Researcher: The surface this nanobody covers is a patch of helices and loops on a helix-turn-helix domain-containing protein from Gemmata. Numbering is sequential along each chain, with no antibody scheme.

Target: MPTVPQIPLPAGDRWMQTRELAQLFGLNAETINRWRRTGRLKGYPVGKMFWYKRSDVNVLLEAMKLPTI

Starting binder: EVQLVESGGGTVQPGGSLRLSCEVSGTISSILSAGWDRQAPGKQRELVATIYRLGITKYADSVKGRFAISRDKDKNTVYLEMNNLKPEDTAVYYCDVLWVDSRSGDWYRSWGQGTQVTVSS

Folding the sequences together gives this model.
């Protein structure tokens, strides 16, 4: 199991990896990375990897007028 | 840029069936949702059916059980099977697509020019 960020999450939230987001959206991981680099989605670094909060992903989904997860 | 071409509209009797097609072409990386809206004369445009990533579908209450949306990923085409058609279904039907430009990461919603569906006795 990869190491997740050592930041407490509220109940009902969870960490998601770039690969999981790429699968969710049906996009290249590079698009997810571009969303991170341009500030559309906050990434949390652990080593060379980035993690994302499900709650932040849901904010992005709402901005696209898509169902939340 | 995305180009949307609707087809399959026409005139049918009540109780009849039609299949609408929407072919999506152009330089896009991914379609996040695809669907159909309709607008009858003197009425507001309404969402009819949507298919999302992961195959989740959503329908307007007025068409549930009669209409079925599907997508052929190989042909980048979205279908609306319309069964047991009623005069109230008479409208212009528009394909709509939410898509992402992989180079910028920007997302856009596009609509086609519409195809007429007429249900009359």
């Amino acid at each position: 199991m990869p190491t997740v960020p050592q930041i407490p999450l509220p109940a009902g939230d969870r960490w998601m990896q770039t690969r999981e987001l790429a699968q969710l959206f049906g996009l290249n991981a590079e698009t997810i990375n571009r969303w991170r680099r341009t500030g559309r989605l906050k990434g949390y670094p652990v080593g060379k990897m980035f993690w994302y909060k499900r709650s932040d992903v849901n904010v992005l989904l709402e901005a696209m007028k898509l169902p939340t997860i | 840029e995305v180009q949307l071409v609707e087809s399959g509209g026409g005139t049918v009797q009540p109780g009849g069936s039609l299949r609408l097609s929407c072919e999506v072409s152009g330089t896009i990386s991914s379609i996040l949702s695809a669907g159909w809206d309709r607008q009858a004369p003197g009425k507001q445009r309404e969402l009819v059916a949507t298919i999302y990533r992961l195959g989740i579908t959503k329908y307007a209450d007025s068409v549930k059980g009669r209409f079925a949306i599907s997508r052929d990923k190989d042909k980048n085409t979205v279908y609306l099977e319309m069964n047991n058609l009623k005069p109230e279904d008479t409208a212009v039907y528009y394909c709509d697509v939410l898509w992402v430009d992989s180079r910028s990461g920007d997302w856009y919603r596009s609509w086609g020019q519409g195809t007429q569906v007429t249900v009359s006795s």

Modeller: All structures and outcomes here are predictions, untested by experiment. Initially, the binder's CDR1 and CDR2 cover a largely nonpolar area around target Phe25, Met64, Leu66 and Pro67, while CDR3 reaches target Arg34, Trp35 and Arg40.

Researcher: In the first trial, are Ala34Ser and Arg53Ile bad news for binding?

Modeller: No, they're predicted to be good news, and become the running best. In CDR2, Arg53 lay against target Phe25 and Gly26; isoleucine meets Leu24, plausibly suiting this oily surface. Binder position 34, in CDR1, has no lasting contact either way. Neither substitution can be credited alone.

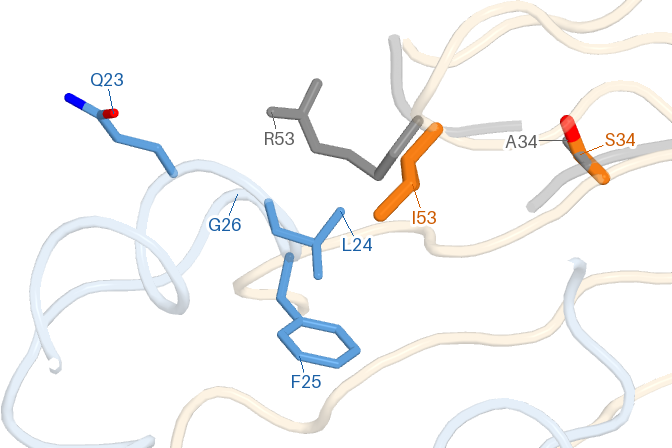
Arg53Ile and Ala34Ser with target Leu24, Phe25 and Gly26, showing old side chains in gray, new in orange and target residues in blue. Each close-up shows one of several predicted models, with close polar atoms joined by dashes; the text follows the consensus of the predictions, so the two can differ.

Researcher: What would you anticipate from Leu32Asn?

Modeller: A steep predicted decline, so leucine stays. In CDR1 it nestles against target Phe25, Met64 and Leu66; with asparagine, no reliable binding arrangement emerges. A polar amide probably suits that hydrophobic cluster poorly.

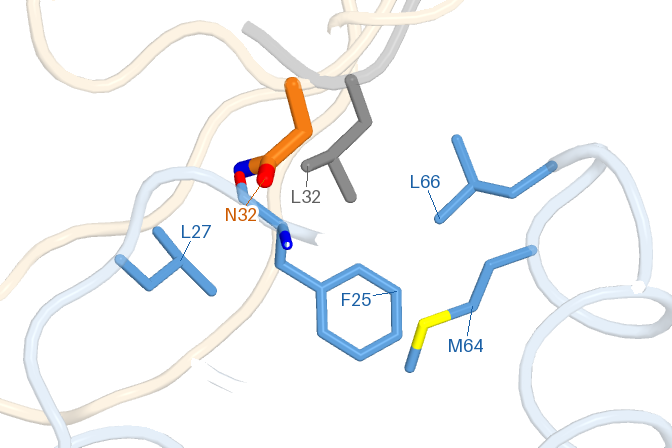
Leu32Asn with target Phe25, Met64 and Leu66.

Researcher: Characterise the outcome of Tyr52Thr with Leu54Trp, both in CDR2.

Modeller: Improved predicted binding, and both carry forward. Threonine keeps tyrosine's contact with target Pro67 but gives up Leu66. Leu54 reached only target Leu24, whereas tryptophan also spans Phe25, Leu61, Leu66 and Ile69. Its broad rings may bury more nonpolar surface, though this trial cannot separate the substitutions.

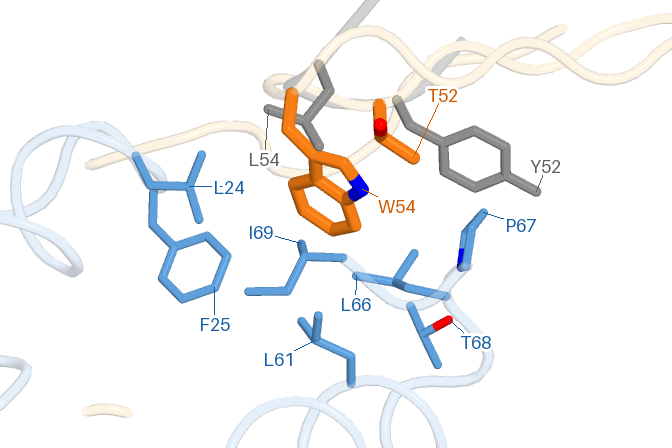
Leu54Trp and Tyr52Thr with target Leu24, Leu61, Leu66 and Pro67.

Researcher: Is Thr52Ile with Arg103Asn bad news?

Modeller: Neither good nor bad in the prediction, so the running best stands. Isoleucine touches target Pro67 as threonine does. In CDR3, position 103 hydrogen-bonds to target Arg34 through its backbone, which asparagine supplies too.

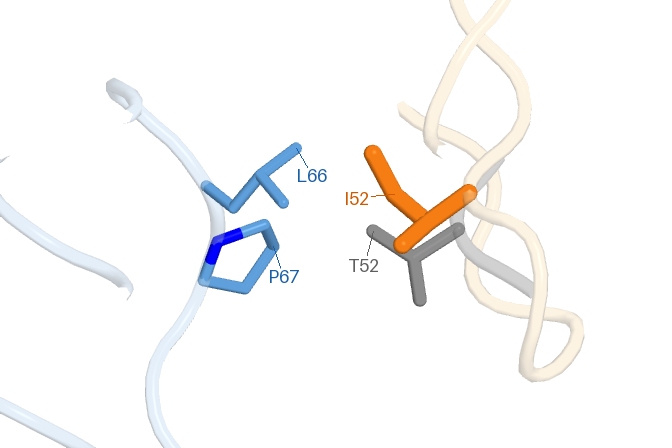
Thr52Ile with target Leu66 and Pro67.

Researcher: What would you expect from Ile53Leu with Gly105Ile?

Modeller: A predicted decline; neither is kept. Position 53 still touches target Phe25. In CDR3, Ile105 adds packing against target Arg34, Trp35 and Thr38 and retains glycine's backbone hydrogen bond to Arg40, but loses the one to Trp35. Binder Trp54 also leaves target Leu66. The loop may need glycine's flexibility, though either substitution could be responsible.

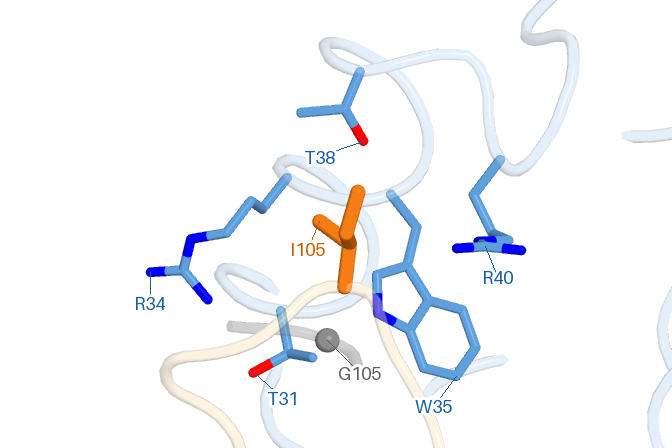
Gly105Ile with target Arg34, Trp35, Thr38 and Arg40.

Researcher: Characterise Ser104Pro, in CDR3.

Modeller: Essentially unchanged predicted binding, so serine stays. It only grazes target Arg34 and Arg40, while proline's backbone hydrogen-bonds to Arg34. Binder Trp54 gains a hydrogen bond but loses some packing, so the changes may cancel.

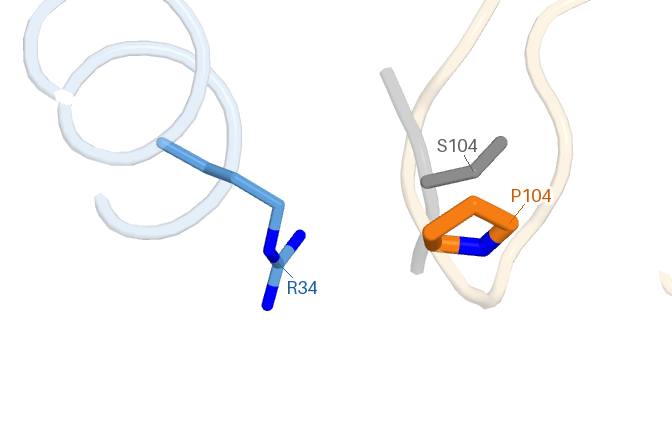
Ser104Pro with target Arg34.

Researcher: Are Ile56Val and Leu98Asn bad news?

Modeller: They're predicted to be about neutral, and aren't adopted. In CDR2, valine preserves the contact with target Pro67. In CDR3, Leu98 touches target Met64 and Leu66, and asparagine holds only Leu66. Apparently this spot tolerates a neutral polar group.

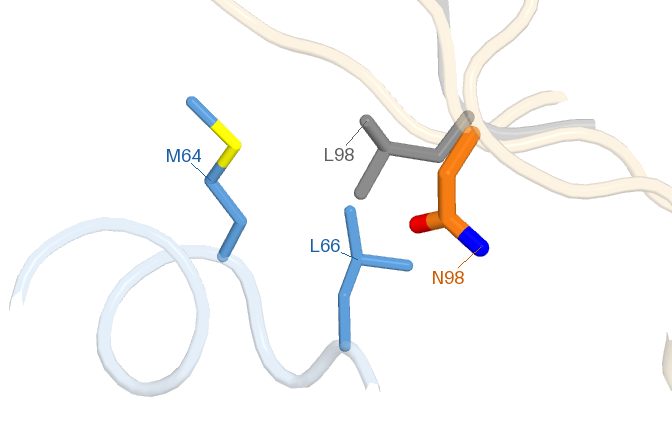
Leu98Asn with target Met64 and Leu66.

Researcher: What would you anticipate from Trp54Val?

Modeller: A large predicted decline; tryptophan remains. Valine keeps only target Leu24, seemingly too short to bridge to Leu61 and Leu66. CDR1 suffers too: binder Ser30 loses its hydrogen bond to the backbone of target Phe25.

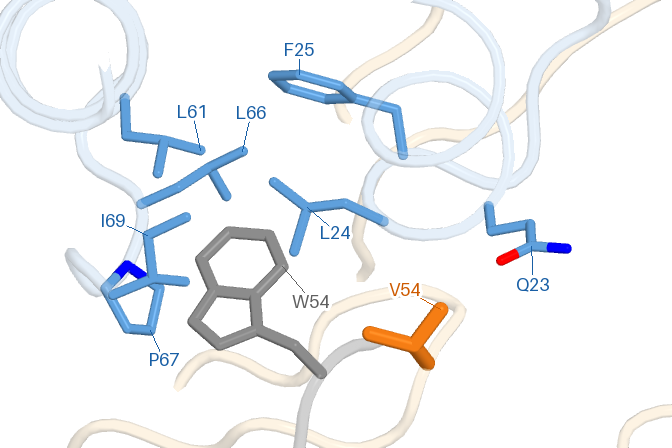
Trp54Val with target Leu24, Phe25, Leu61 and Leu66.

Researcher: Characterise Leu98Asp.

Modeller: Severely impaired predicted binding, so it's discarded. Aspartate loses target Met64 and scarcely reaches Leu66. Since similarly sized asparagine was tolerated alongside Ile56Val, the likely problem is a negative charge beside nonpolar side chains, where shedding water is costly.

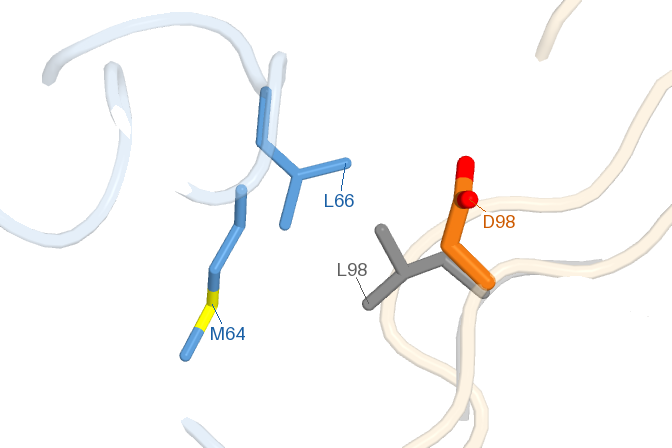
Leu98Asp with target Met64 and Leu66.

Researcher: Is Trp54Pro bad news?

Modeller: Yes, very bad in the prediction, and the running best holds. Like valine, proline retains only target Leu24. Binder Thr52 picks up target Leu66, but that apparently cannot replace tryptophan's coverage.

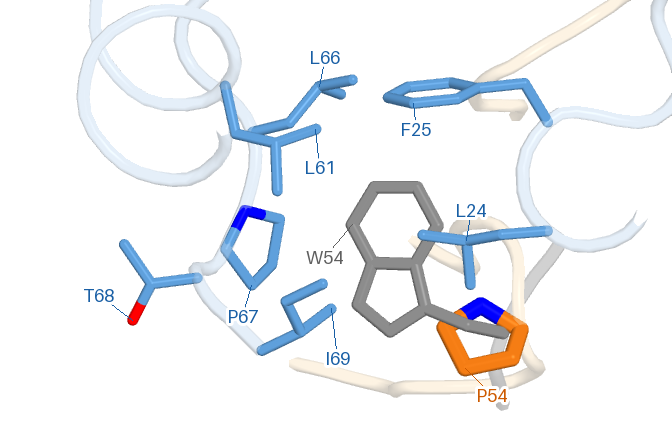
Trp54Pro with target Leu24, Phe25, Leu61 and Leu66.

Researcher: What would you expect from Ser30Arg with Arg109Ile?

Modeller: A sharp predicted decline; both are dropped. Arg30 preserves serine's contacts with target Phe25 and Leu27 and adds Gly26. In CDR3, Arg109 brushes target Met64, Lys65 and Leu66, while isoleucine holds nothing steadily. Binder Trp54 loses target Phe25, Leu61 and Ile69, which may matter, but the blame cannot be assigned to either substitution.

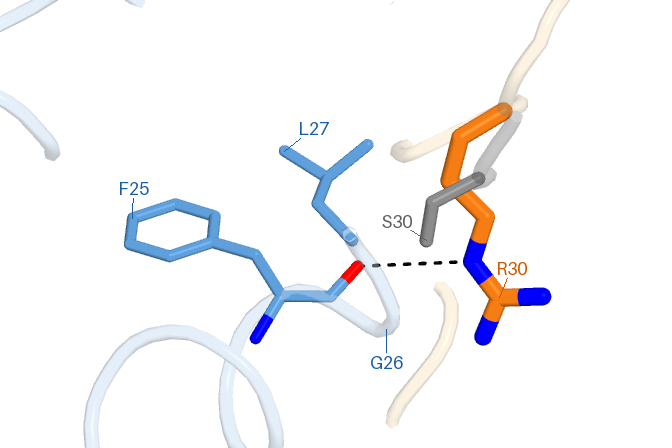
Ser30Arg with target Phe25, Gly26 and Leu27.

Researcher: Characterise Leu32Val with Ile56Pro.

Modeller: Impaired predicted binding, so neither stays. Pro56 still meets target Pro67, but Val32 trades target Phe25, Met64 and Leu66 for Leu27, and binder Ser30 loses its hold. Leucine's reach may matter as well as its hydrophobicity, although proline could contribute.

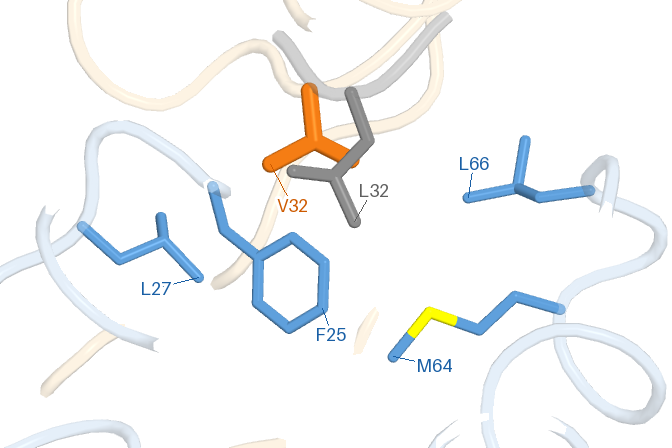
Leu32Val with target Phe25, Leu27, Met64 and Leu66.

Researcher: Are Ser33Thr and Ile53Phe bad news?

Modeller: Yes, predicted binding is far worse, and they're set aside. In CDR1, Thr33 presses on target Leu66, which serine only skims. Phe53 extends from target Phe25 to Leu24 and Gly26. Yet hydrogen bonds vanish between binder Ser30 and target Phe25, and binder Ser102 and target Thr31. Extra bulk at either position may displace the loops.

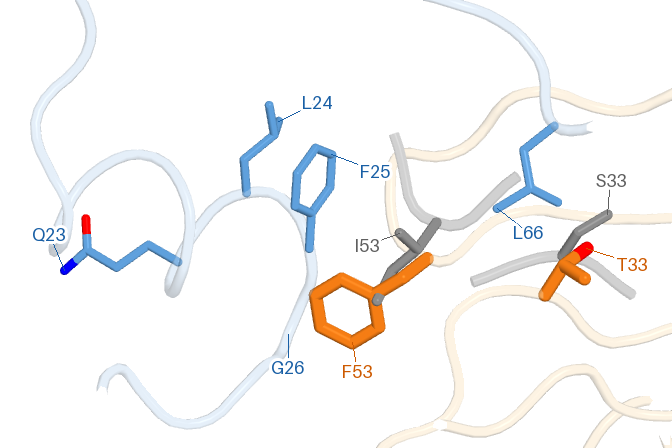
Ile53Phe and Ser33Thr with target Leu24, Phe25, Gly26 and Leu66.

Researcher: What would you anticipate from Ser33Pro alone?

Modeller: A large predicted decline, so serine remains. Proline also rests on target Leu66, but binder Leu32 loses that residue, Trp54 loses target Leu61, and Ser30's hydrogen bond disappears. Crowding would fit both replacements here, and proline may additionally distort CDR1.

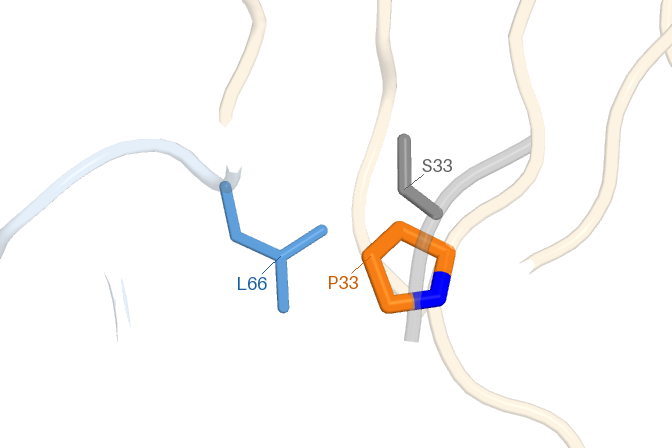
Ser33Pro with target Leu66.

Researcher: Characterise Trp99Tyr, in CDR3.

Modeller: Improved predicted binding, giving a new running best. Neither side chain steadily touches the target, so direct contacts don't explain it. The effect may be indirect: binder Trp54 exchanges target Phe25 and Ile69 for Pro67 and a hydrogen bond to Leu24's backbone, while binder Ser104 gains a backbone bond to target Arg34.

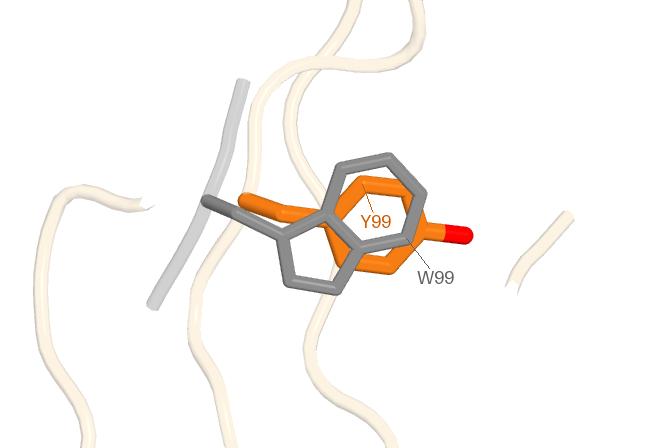
Trp99Tyr, with no target residue close enough to draw.

Researcher: Is Thr52Tyr with Trp54Leu bad news?

Modeller: Yes, predicted binding worsens, so this reversion is dropped. Tyrosine regains target Leu66, but leucine keeps only its packing on Leu24, losing the hydrogen bond and Leu61, Leu66 and Pro67. That agrees with the other replacements of Trp54.

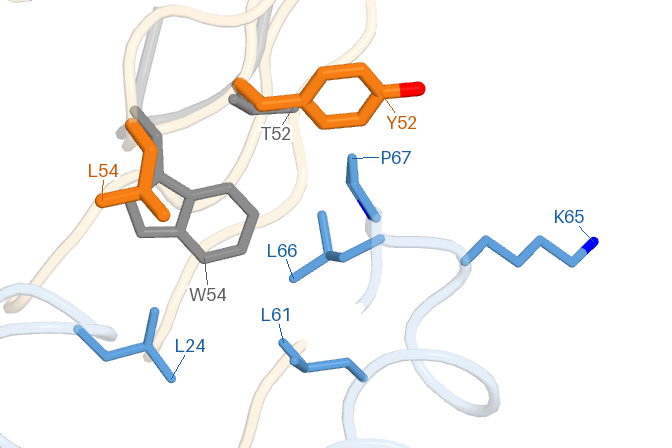
Trp54Leu and Thr52Tyr with target Leu24, Leu61, Leu66 and Pro67.

Researcher: Which design is best overall?

Modeller: The one carrying Ala34Ser, Tyr52Thr, Arg53Ile, Leu54Trp and Trp99Tyr. It is predicted to bind far better than the start, with a confidently modelled interface.

Final binder: EVQLVESGGGTVQPGGSLRLSCEVSGTISSILSSGWDRQAPGKQRELVATITIWGITKYADSVKGRFAISRDKDKNTVYLEMNNLKPEDTAVYYCDVLYVDSRSGDWYRSWGQGTQVTVSS

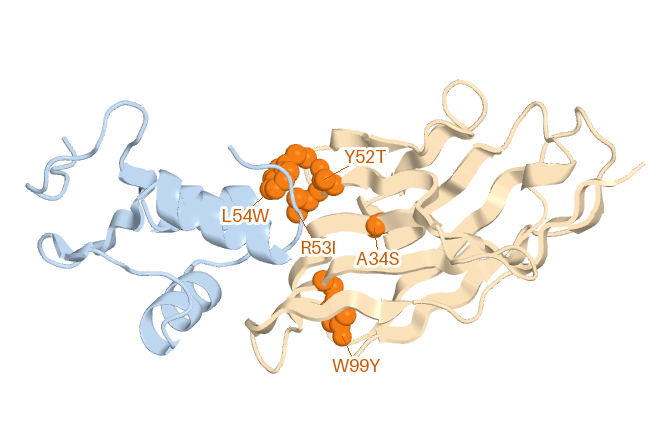
The whole final complex, with the target pale blue, the binder pale orange and side chains that differ from the start as orange spheres.

Researcher: What does this target want from a binder?

Modeller: The predictions favor hydrophobic side chains with sufficient reach: Trp54 across target Leu24, Leu61, Leu66 and Pro67, and Leu32 against target Phe25, Met64 and Leu66. Nearby, they favor small serines at binder positions 30 and 33, with Ser30 hydrogen-bonding to the target backbone, and an uncharged residue at 98. Away from direct contact, tyrosine beats tryptophan at 99.

In CDR3, the best model has backbone hydrogen bonds from Ser104 and Gly105 to target Arg34 and Trp35. Binder Asp106 forms a salt bridge with target Arg40, and Trp107 lies against target Trp35, Arg40, Leu60 and Met64, though neither was varied. Binder positions 52, 56, 103 and 104 appear more forgiving.

The predictions argue against smaller residues at 54, asparagine at 32, aspartate at 98, proline at 33, and added bulk that gains contacts at the expense of existing hydrogen bonds.